The target was a DUF503 domain-containing protein.

Target sequence: MVVGVWRVELHIPYAQNLKEKRSILQSILVKSRNRFNVSIAELDFHDKWQRSVMGVAYVNSDAKKAEDVFTSIRDIFEETGDVIIIREEISFYSLER

Starting minibinder sequence: MSLKELKEKQKIIYMKSDAIYNKQKNDPDLSKEEDEKLDQKLYDLFMELGEVMQQIKEEEAKQ

This is the structural model for those sequences.
């Protein structure tokens, strides 16, 4: 079993307050969860409206499937035009039985 | 601008933004006004980064 973890740093250039940031991020969260069976949450910069770190976790039989899901979610992030991905990291963890 | 030059510019932007992040996280005497000025500098850097990343995409597509 493989767990994929994707850490994504975002710039949110048009948010003018925390309420707008939350609305933008919630839209991405909802779309991602509706299309894929992932865990997704904000990990950092909760008090900054133009910055965020999002974390995505996914369990599958192999890393390639996890990469494909993360690629699809990246497209969700980019399709709105509300966020810019400024840095990202993907890690895979295999669990022994 | 060449792909190599664009990637070097990207690295410089990361270095500058990381320095600002470290100051915001680690300076206990940072005023609200100073923090807001640093946020504005980060905004400008991240807008520039977005342009650089788009140019990298375009340059890679030429290959």
């Amino acid at each position: 079993m493989v767990v994929g973890v994707w850490r994504v740093e975002l710039h949110i250039p048009y948010a003018q307050n925390l309420k707008e940031k939350r609305s933008i991020l919630q839209s991405i969260l909802v779309k991602s969860r509706n299309r894929f069976n992932v865990s997704i949450a904000e990990l950092d910069f909760h008090d900054k409206w133009q910055r965020s770190v999002m974390g995505v976790a996914y369990v599958n039989s192999d890393a390639k499937k996890a990469e494909d899901v993360f690629t699809s979610i990246r497209d969700i992030f980019e399709e709105t035009g509300d966020v810019i991905i400024i840095r990202e990291e993907i890690s895979f963890y295999s669990l022994e039985r | 601008m060449s792909l190599k030059e664009l990637k070097e510019k990207q690295k410089i932007i990361y270095m500058k933004s990381d320095a600002i992040y470290n100051k915001q996280k680690n300076d206990p005497d940072l005023s609200k006004e100073e923090d807001e000025k640093l946020d504005q500098k980060l905004y400008d850097l991240f807008m520039e980064l977005g342009e650089v990343m788009q140019q990298i995409k375009e340059e890679e597509a030429k290959q």

All structures and effects on binding were predicted by computer, and none was measured.

The first round changed the binder at two positions, Tyr21→Arg in helix 1 and Tyr43→Trp in helix 2. This variant was expected to bind less tightly than the parent, meaning the best design so far, here the starting one. Tyr21 had rested against the target's Phe45 and Arg51, and Tyr43 against its His11, Pro13 and Gln50. The variant could not be placed reliably on the target, so its contacts were unknown and neither change could be singled out. Both were dropped.

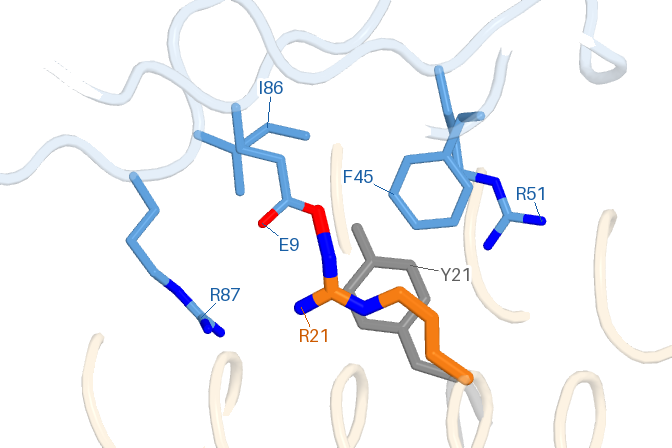
The binder's Tyr21→Arg change, with the old side chain in gray, the new one in orange, and target residues including Phe45 and Arg51 in blue. Throughout, dashed lines are the polar contacts of just the one model drawn; some don't hold up in repeat predictions, and the text doesn't count them.

In round 2, Tyr14→Trp in helix 1 and Tyr43→His in helix 2 were together predicted to favor binding. Trp14 kept the hydrogen bond to the backbone of target Ile86 and the packing against target Arg87, though it no longer packed against Ile86. His43 still lay against the target's His11 and Pro13, and now formed hydrogen bonds to its His11 and Gln50. Elsewhere, binder Phe46 gained contact with target Arg51 as binder Tyr21 lost it, and binder Lys25 let go of the target's Asp44 and Phe45. A small ring that can donate and accept hydrogen bonds may have suited the polar patch facing position 43, but neither change was tested alone. The pair became part of the parent.

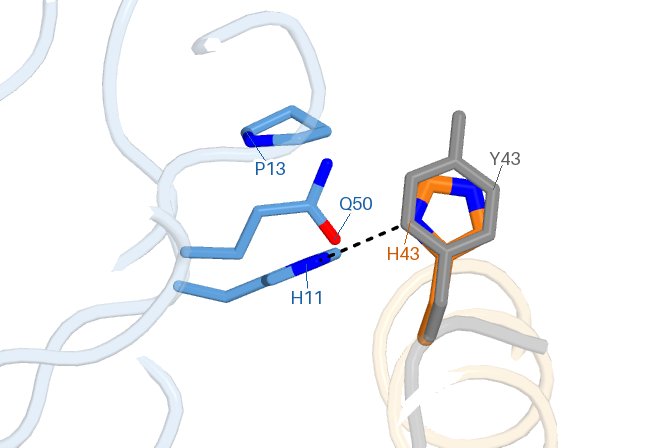
Tyr43→His beside the target's His11, Pro13 and Gln50.

With Asp18→Tyr in helix 1 and Met53→Glu in helix 2, computed binding in round 3 came out far weaker than for the parent. Asp18 had formed a salt bridge with target Arg87, while Met53 had covered the target's Ile85 and Ile86. No dependable structure of the new complex emerged. Removing a charge pair and bringing a carboxylate to a hydrophobic patch were both plausible costs, and the parent stayed.

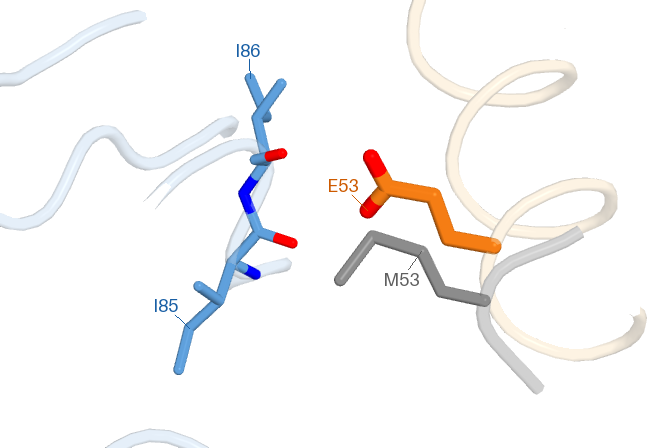
Met53→Glu near the target's Ile85 and Ile86.

After Leu42→Ala and Phe46→Asp in round 4, both in helix 2, the binder was predicted to hold the target more loosely than the parent did. Leu42 had only grazed target Arg51, and alanine made no lasting contact. Phe46 had spanned the target's His11, Arg51 and Ile86, whereas aspartate reached only His11. Binder Ser17 and Tyr21 picked up contacts with Arg51, but binder Asp18 came near the like-charged target Glu9. Losing the broad aromatic face may have mattered, although the two effects could not be separated. Neither change was kept.

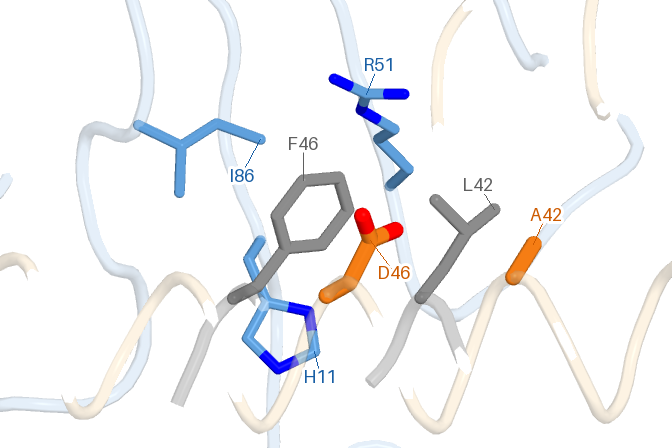
Leu42→Ala and Phe46→Asp with the target's His11, Arg51 and Ile86.

Here is what Gly50→His and Glu58→Ala, both in helix 2, did in round 5: they raised the predicted affinity. Glycine, lacking a side chain, had scarcely reached target Ile84, while the histidine ring settled against it. Position 58 made no persistent contact with the target as either residue. Both changes were carried forward.

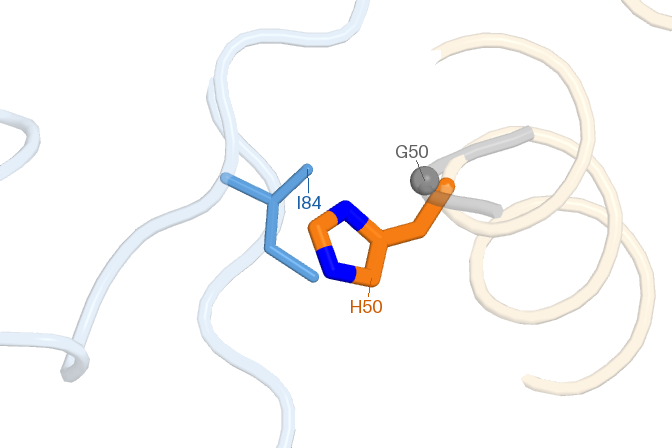
Gly50→His next to the target's Ile84.

The His50→Gly variant of round 6 was expected to bind less tightly than the parent. Without the ring, helix 2 again only brushed target Ile84. Because Ala58 remained, this reversal isolated position 50 and showed that histidine itself helped in the model, probably by covering the exposed isoleucine. His50 stayed.

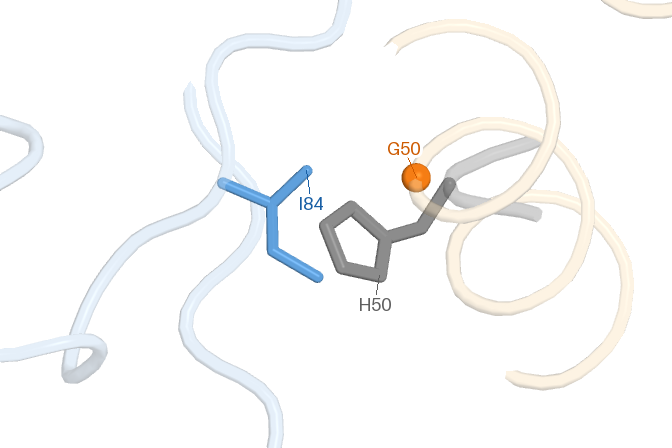
His50→Gly next to the target's Ile84.

In round 7, Leu49→Ile on the binding face of helix 2 was predicted to disfavor binding. Both side chains lay against target Ile86, but binder Asp35 lost its salt bridge to target Lys48, and binder His43 and Met47 lost their packing against target Pro13 and His11, respectively. Isoleucine branches closer to the backbone than leucine, which may have altered how the helix sat on the target. Leucine was retained.

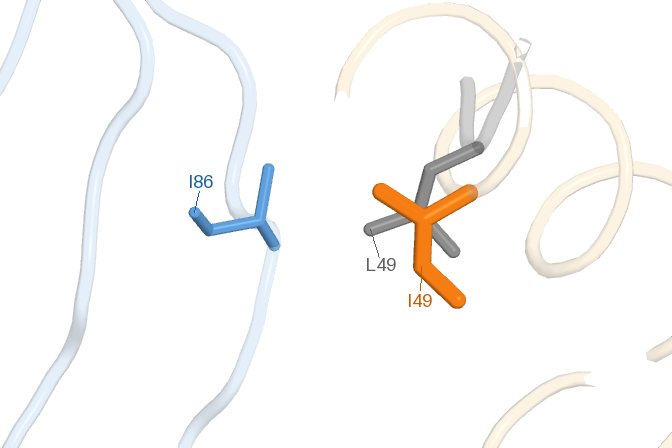
Leu49→Ile beside the target's Ile86.

With Tyr21→Arg in helix 1 and Phe46→Trp in helix 2, modelled binding in round 8 came out weaker than for the parent. Arg21 gave up tyrosine's contact with target Phe45 and formed a salt bridge with target Glu9, but also approached the positive target Arg87. Trp46 touched the same residues as phenylalanine had, and binder Gln24 and Asp39 gained polar contacts with target Arg51. Charge repulsion, lost packing or the bulkier ring may have outweighed these gains, and the pair was discarded.

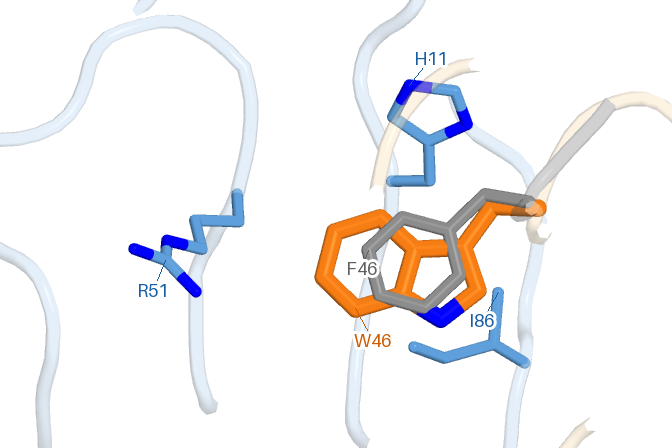
Phe46→Trp among the target's His11, Arg51 and Ile86.

After Gln24→His in helix 1 and Leu49→Phe in helix 2, the binder of round 9 was predicted to grip the target more loosely than the parent did. Position 24 only skimmed target Lys48 before and after, and position 49 remained against target Ile86. The contacts did not explain the decline, and the parent stood.

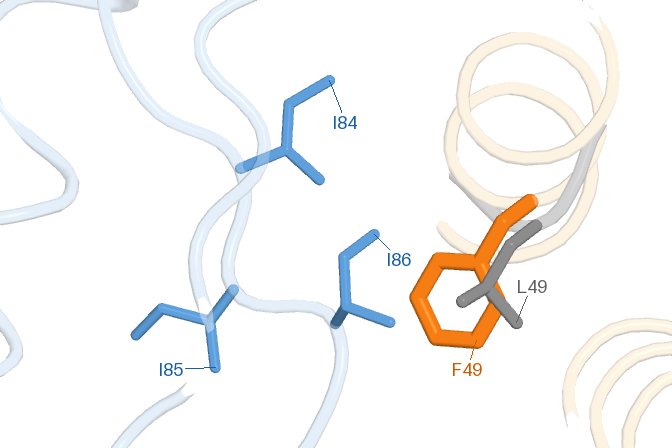
Leu49→Phe alongside the target's Ile84, Ile85 and Ile86.

Round 10 brought Asp39→Asn and Met47→Phe to helix 2, and their effect was to lower the predicted affinity. Neutral Asn39 lost the salt bridge and packing that aspartate had made with target Lys48, and Phe47 did not keep methionine's contact with target His11. Binder Asp35 also lost its bridge to Lys48, and binder His43 came away from target Pro13. Either change could have been responsible, and neither was adopted.

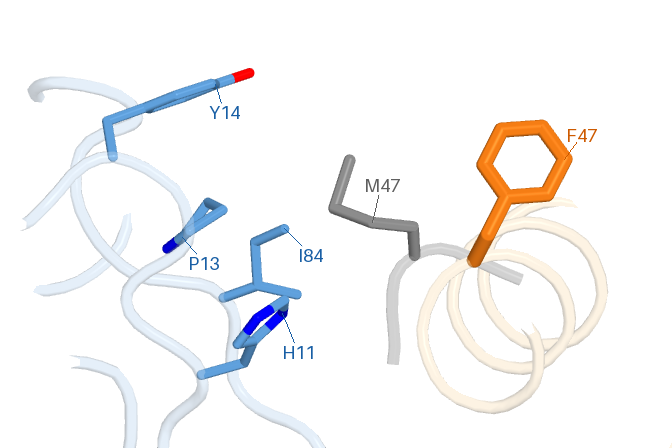
Met47→Phe with the target's His11, Pro13, Tyr14 and Ile84.

The Glu33→Lys variant of round 11 was expected to bind about as well as the parent. Neither residue at this helix 2 position engaged the target consistently, which probably explained why even a reversal of charge mattered so little. Glu33 remained.

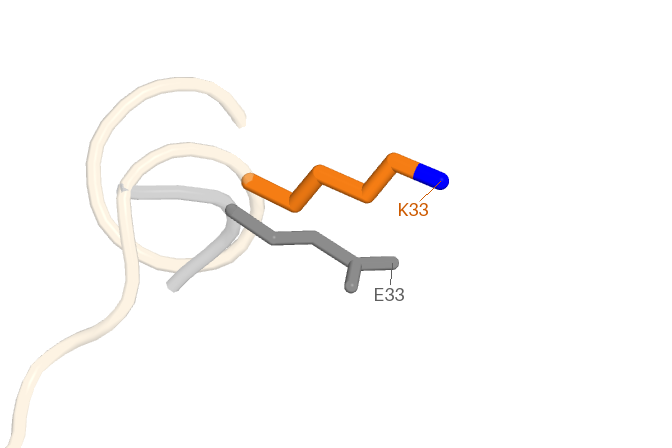
Glu33→Lys, with no target residue close enough to be drawn.

In round 12, Asp18→Trp on the binding face of helix 1 was predicted to disfavor binding strongly. The salt bridge with target Arg87 disappeared, and tryptophan found no stable partner. One turn away, binder Trp14 lost its hydrogen bond to the backbone of target Ile86 and came to lie against target Glu9. A single change thus appeared to cost two polar anchors, and it was dropped.

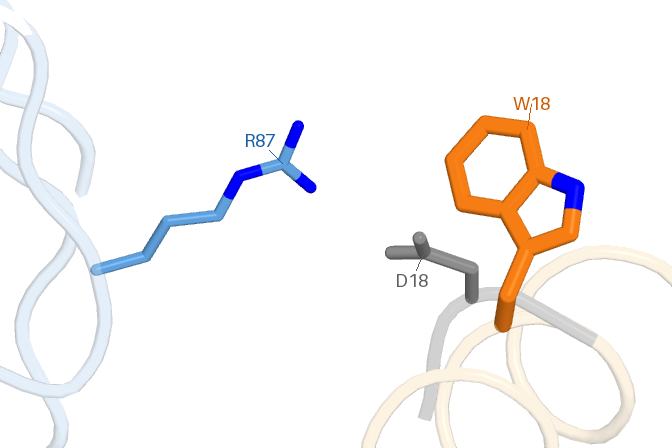
Asp18→Trp near the target's Arg87.

With Tyr21→Gln in helix 1, computed binding in round 13 came out far stronger than for the parent. Glutamine preserved the contact with target Phe45 and added both packing and a hydrogen bond to target Arg51. Binder Gln24 also hydrogen-bonded to Arg51, and binder Lys25 regained its salt bridge with target Asp44, although binder Asp18 now sat near the negative target Glu9. A slim, neutral amide, which unlike arginine readily accepts hydrogen bonds, may have suited Arg51 and left its neighbors more room than the tyrosine ring had. This variant became the parent.

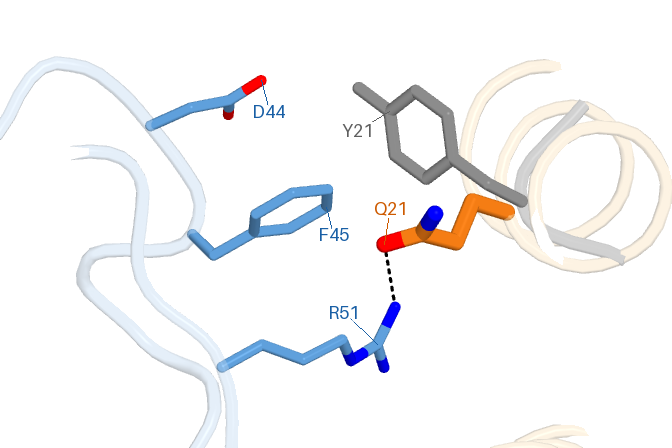
Tyr21→Gln with the target's Asp44, Phe45 and Arg51.

After Lys37→Glu in round 14, the binder was predicted to hold the target about as tightly as the parent did. This helix 2 position had no regular partner on the target with either charge. Binder Asp39 gained some packing against target Lys48, without evident benefit, and Lys37 was kept.

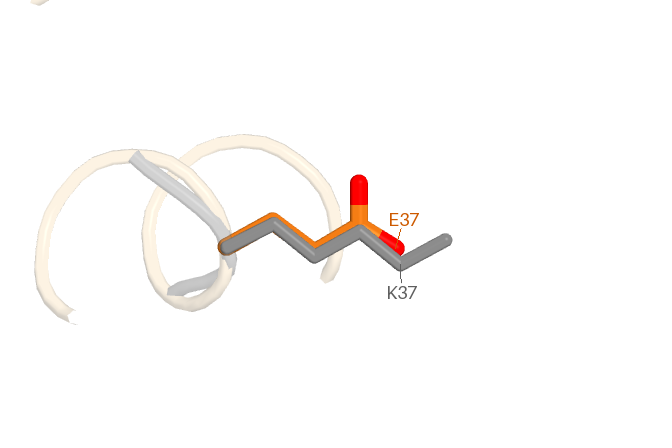
Lys37→Glu, with no target residue near enough to appear.

Here is what Asp18→Glu in helix 1 and Met53→Arg in helix 2 did in round 15: they sharply lowered the predicted affinity. Glu18 still bridged to target Arg87 and also packed against it. Arg53 traded methionine's packing against target Ile86 for a hydrogen bond to the backbone of target Ile85 and a salt bridge with target Glu88. Binder Met47 reached target Ile84, but binder Gln21 left target Phe45, Lys25 lost its bridge to target Asp44, and His43 lost its hydrogen bond to target Gln50. The longer side chains may have made their local contacts at the expense of the wider fit, though neither was tested alone. Both were set aside.

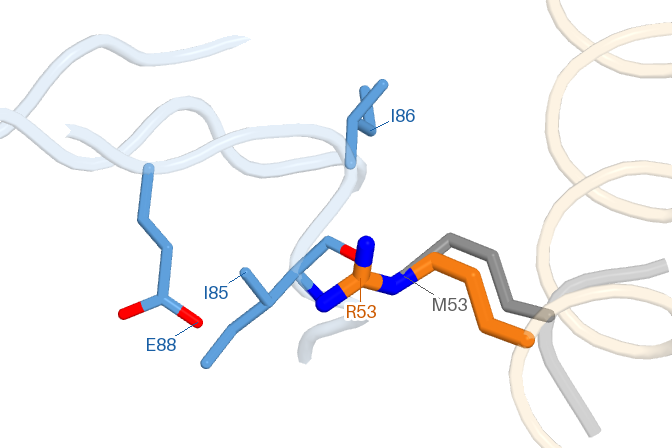
Met53→Arg beside the target's Ile85, Ile86 and Glu88.

The Asp18→Gln variant of round 16 was expected to bind far less tightly than the parent. Glutamine lost the salt bridge from helix 1 to target Arg87. Binder Trp14 again lost its hydrogen bond to the target backbone, packing instead against the target's Glu9 and Ile86. Since a modest amide did much the same as tryptophan, the likely cause was the missing short carboxylate more than added bulk. Asp18 stayed.

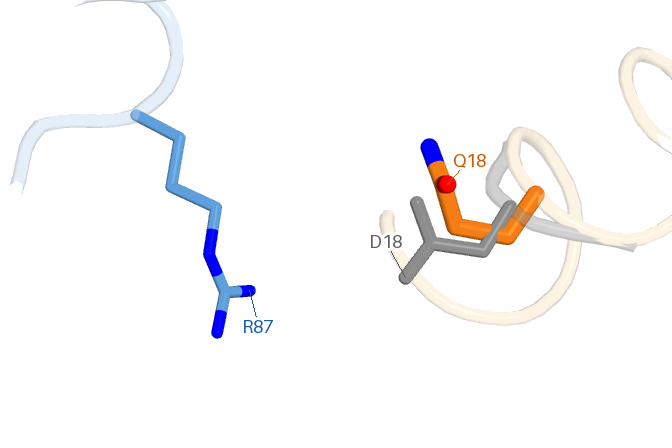
Asp18→Gln near the target's Arg87.

The best design overall was that of round 13, which carried Tyr14→Trp, Tyr21→Gln, Tyr43→His, Gly50→His and Glu58→Ala. It was predicted to bind far more tightly than the starting design, and its interface was modelled with confidence.

Final sequence: MSLKELKEKQKIIWMKSDAIQNKQKNDPDLSKEEDEKLDQKLHDLFMELHEVMQQIKAEEAKQ

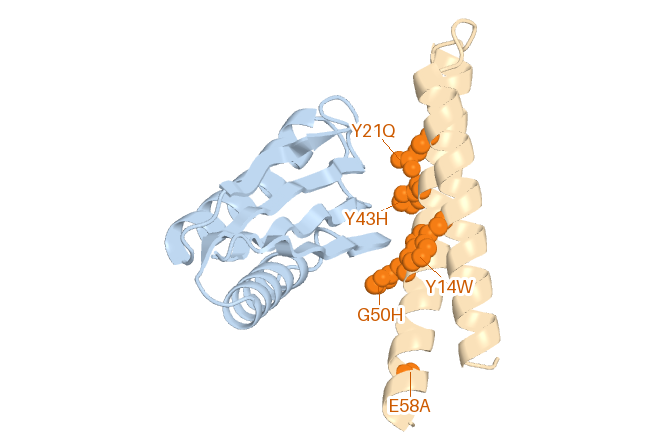
The final complex, with the target in pale blue, the binder in pale orange, and side chains that differ from the start as orange spheres.

On helix 1, the predictions favored well-placed polar groups. The firmest cases were a short acid at position 18, facing target Arg87, and a neutral amide at 21, facing target Phe45 and Arg51. Around them, binder Trp14, Gln24 and Lys25 engaged the target's Ile86 backbone, Arg51 and Asp44, respectively.

On helix 2, they favored covering the target's Ile84 and Ile86, with single changes supporting histidine at 50 and leucine at 49. Paired changes gave less direct support to an aromatic Phe46, flexible nonpolar Met47 and Met53, a hydrogen-bonding His43, and an acidic Asp39, which joined binder Asp35 at target Lys48.

The predictions argued against removing the charge at 18, leaving 50 without a side chain or placing isoleucine at 49, and more tentatively against arginine at 21 or either charge at 53. Charge reversals at 33 and 37, outside the interface, offered no clear gain.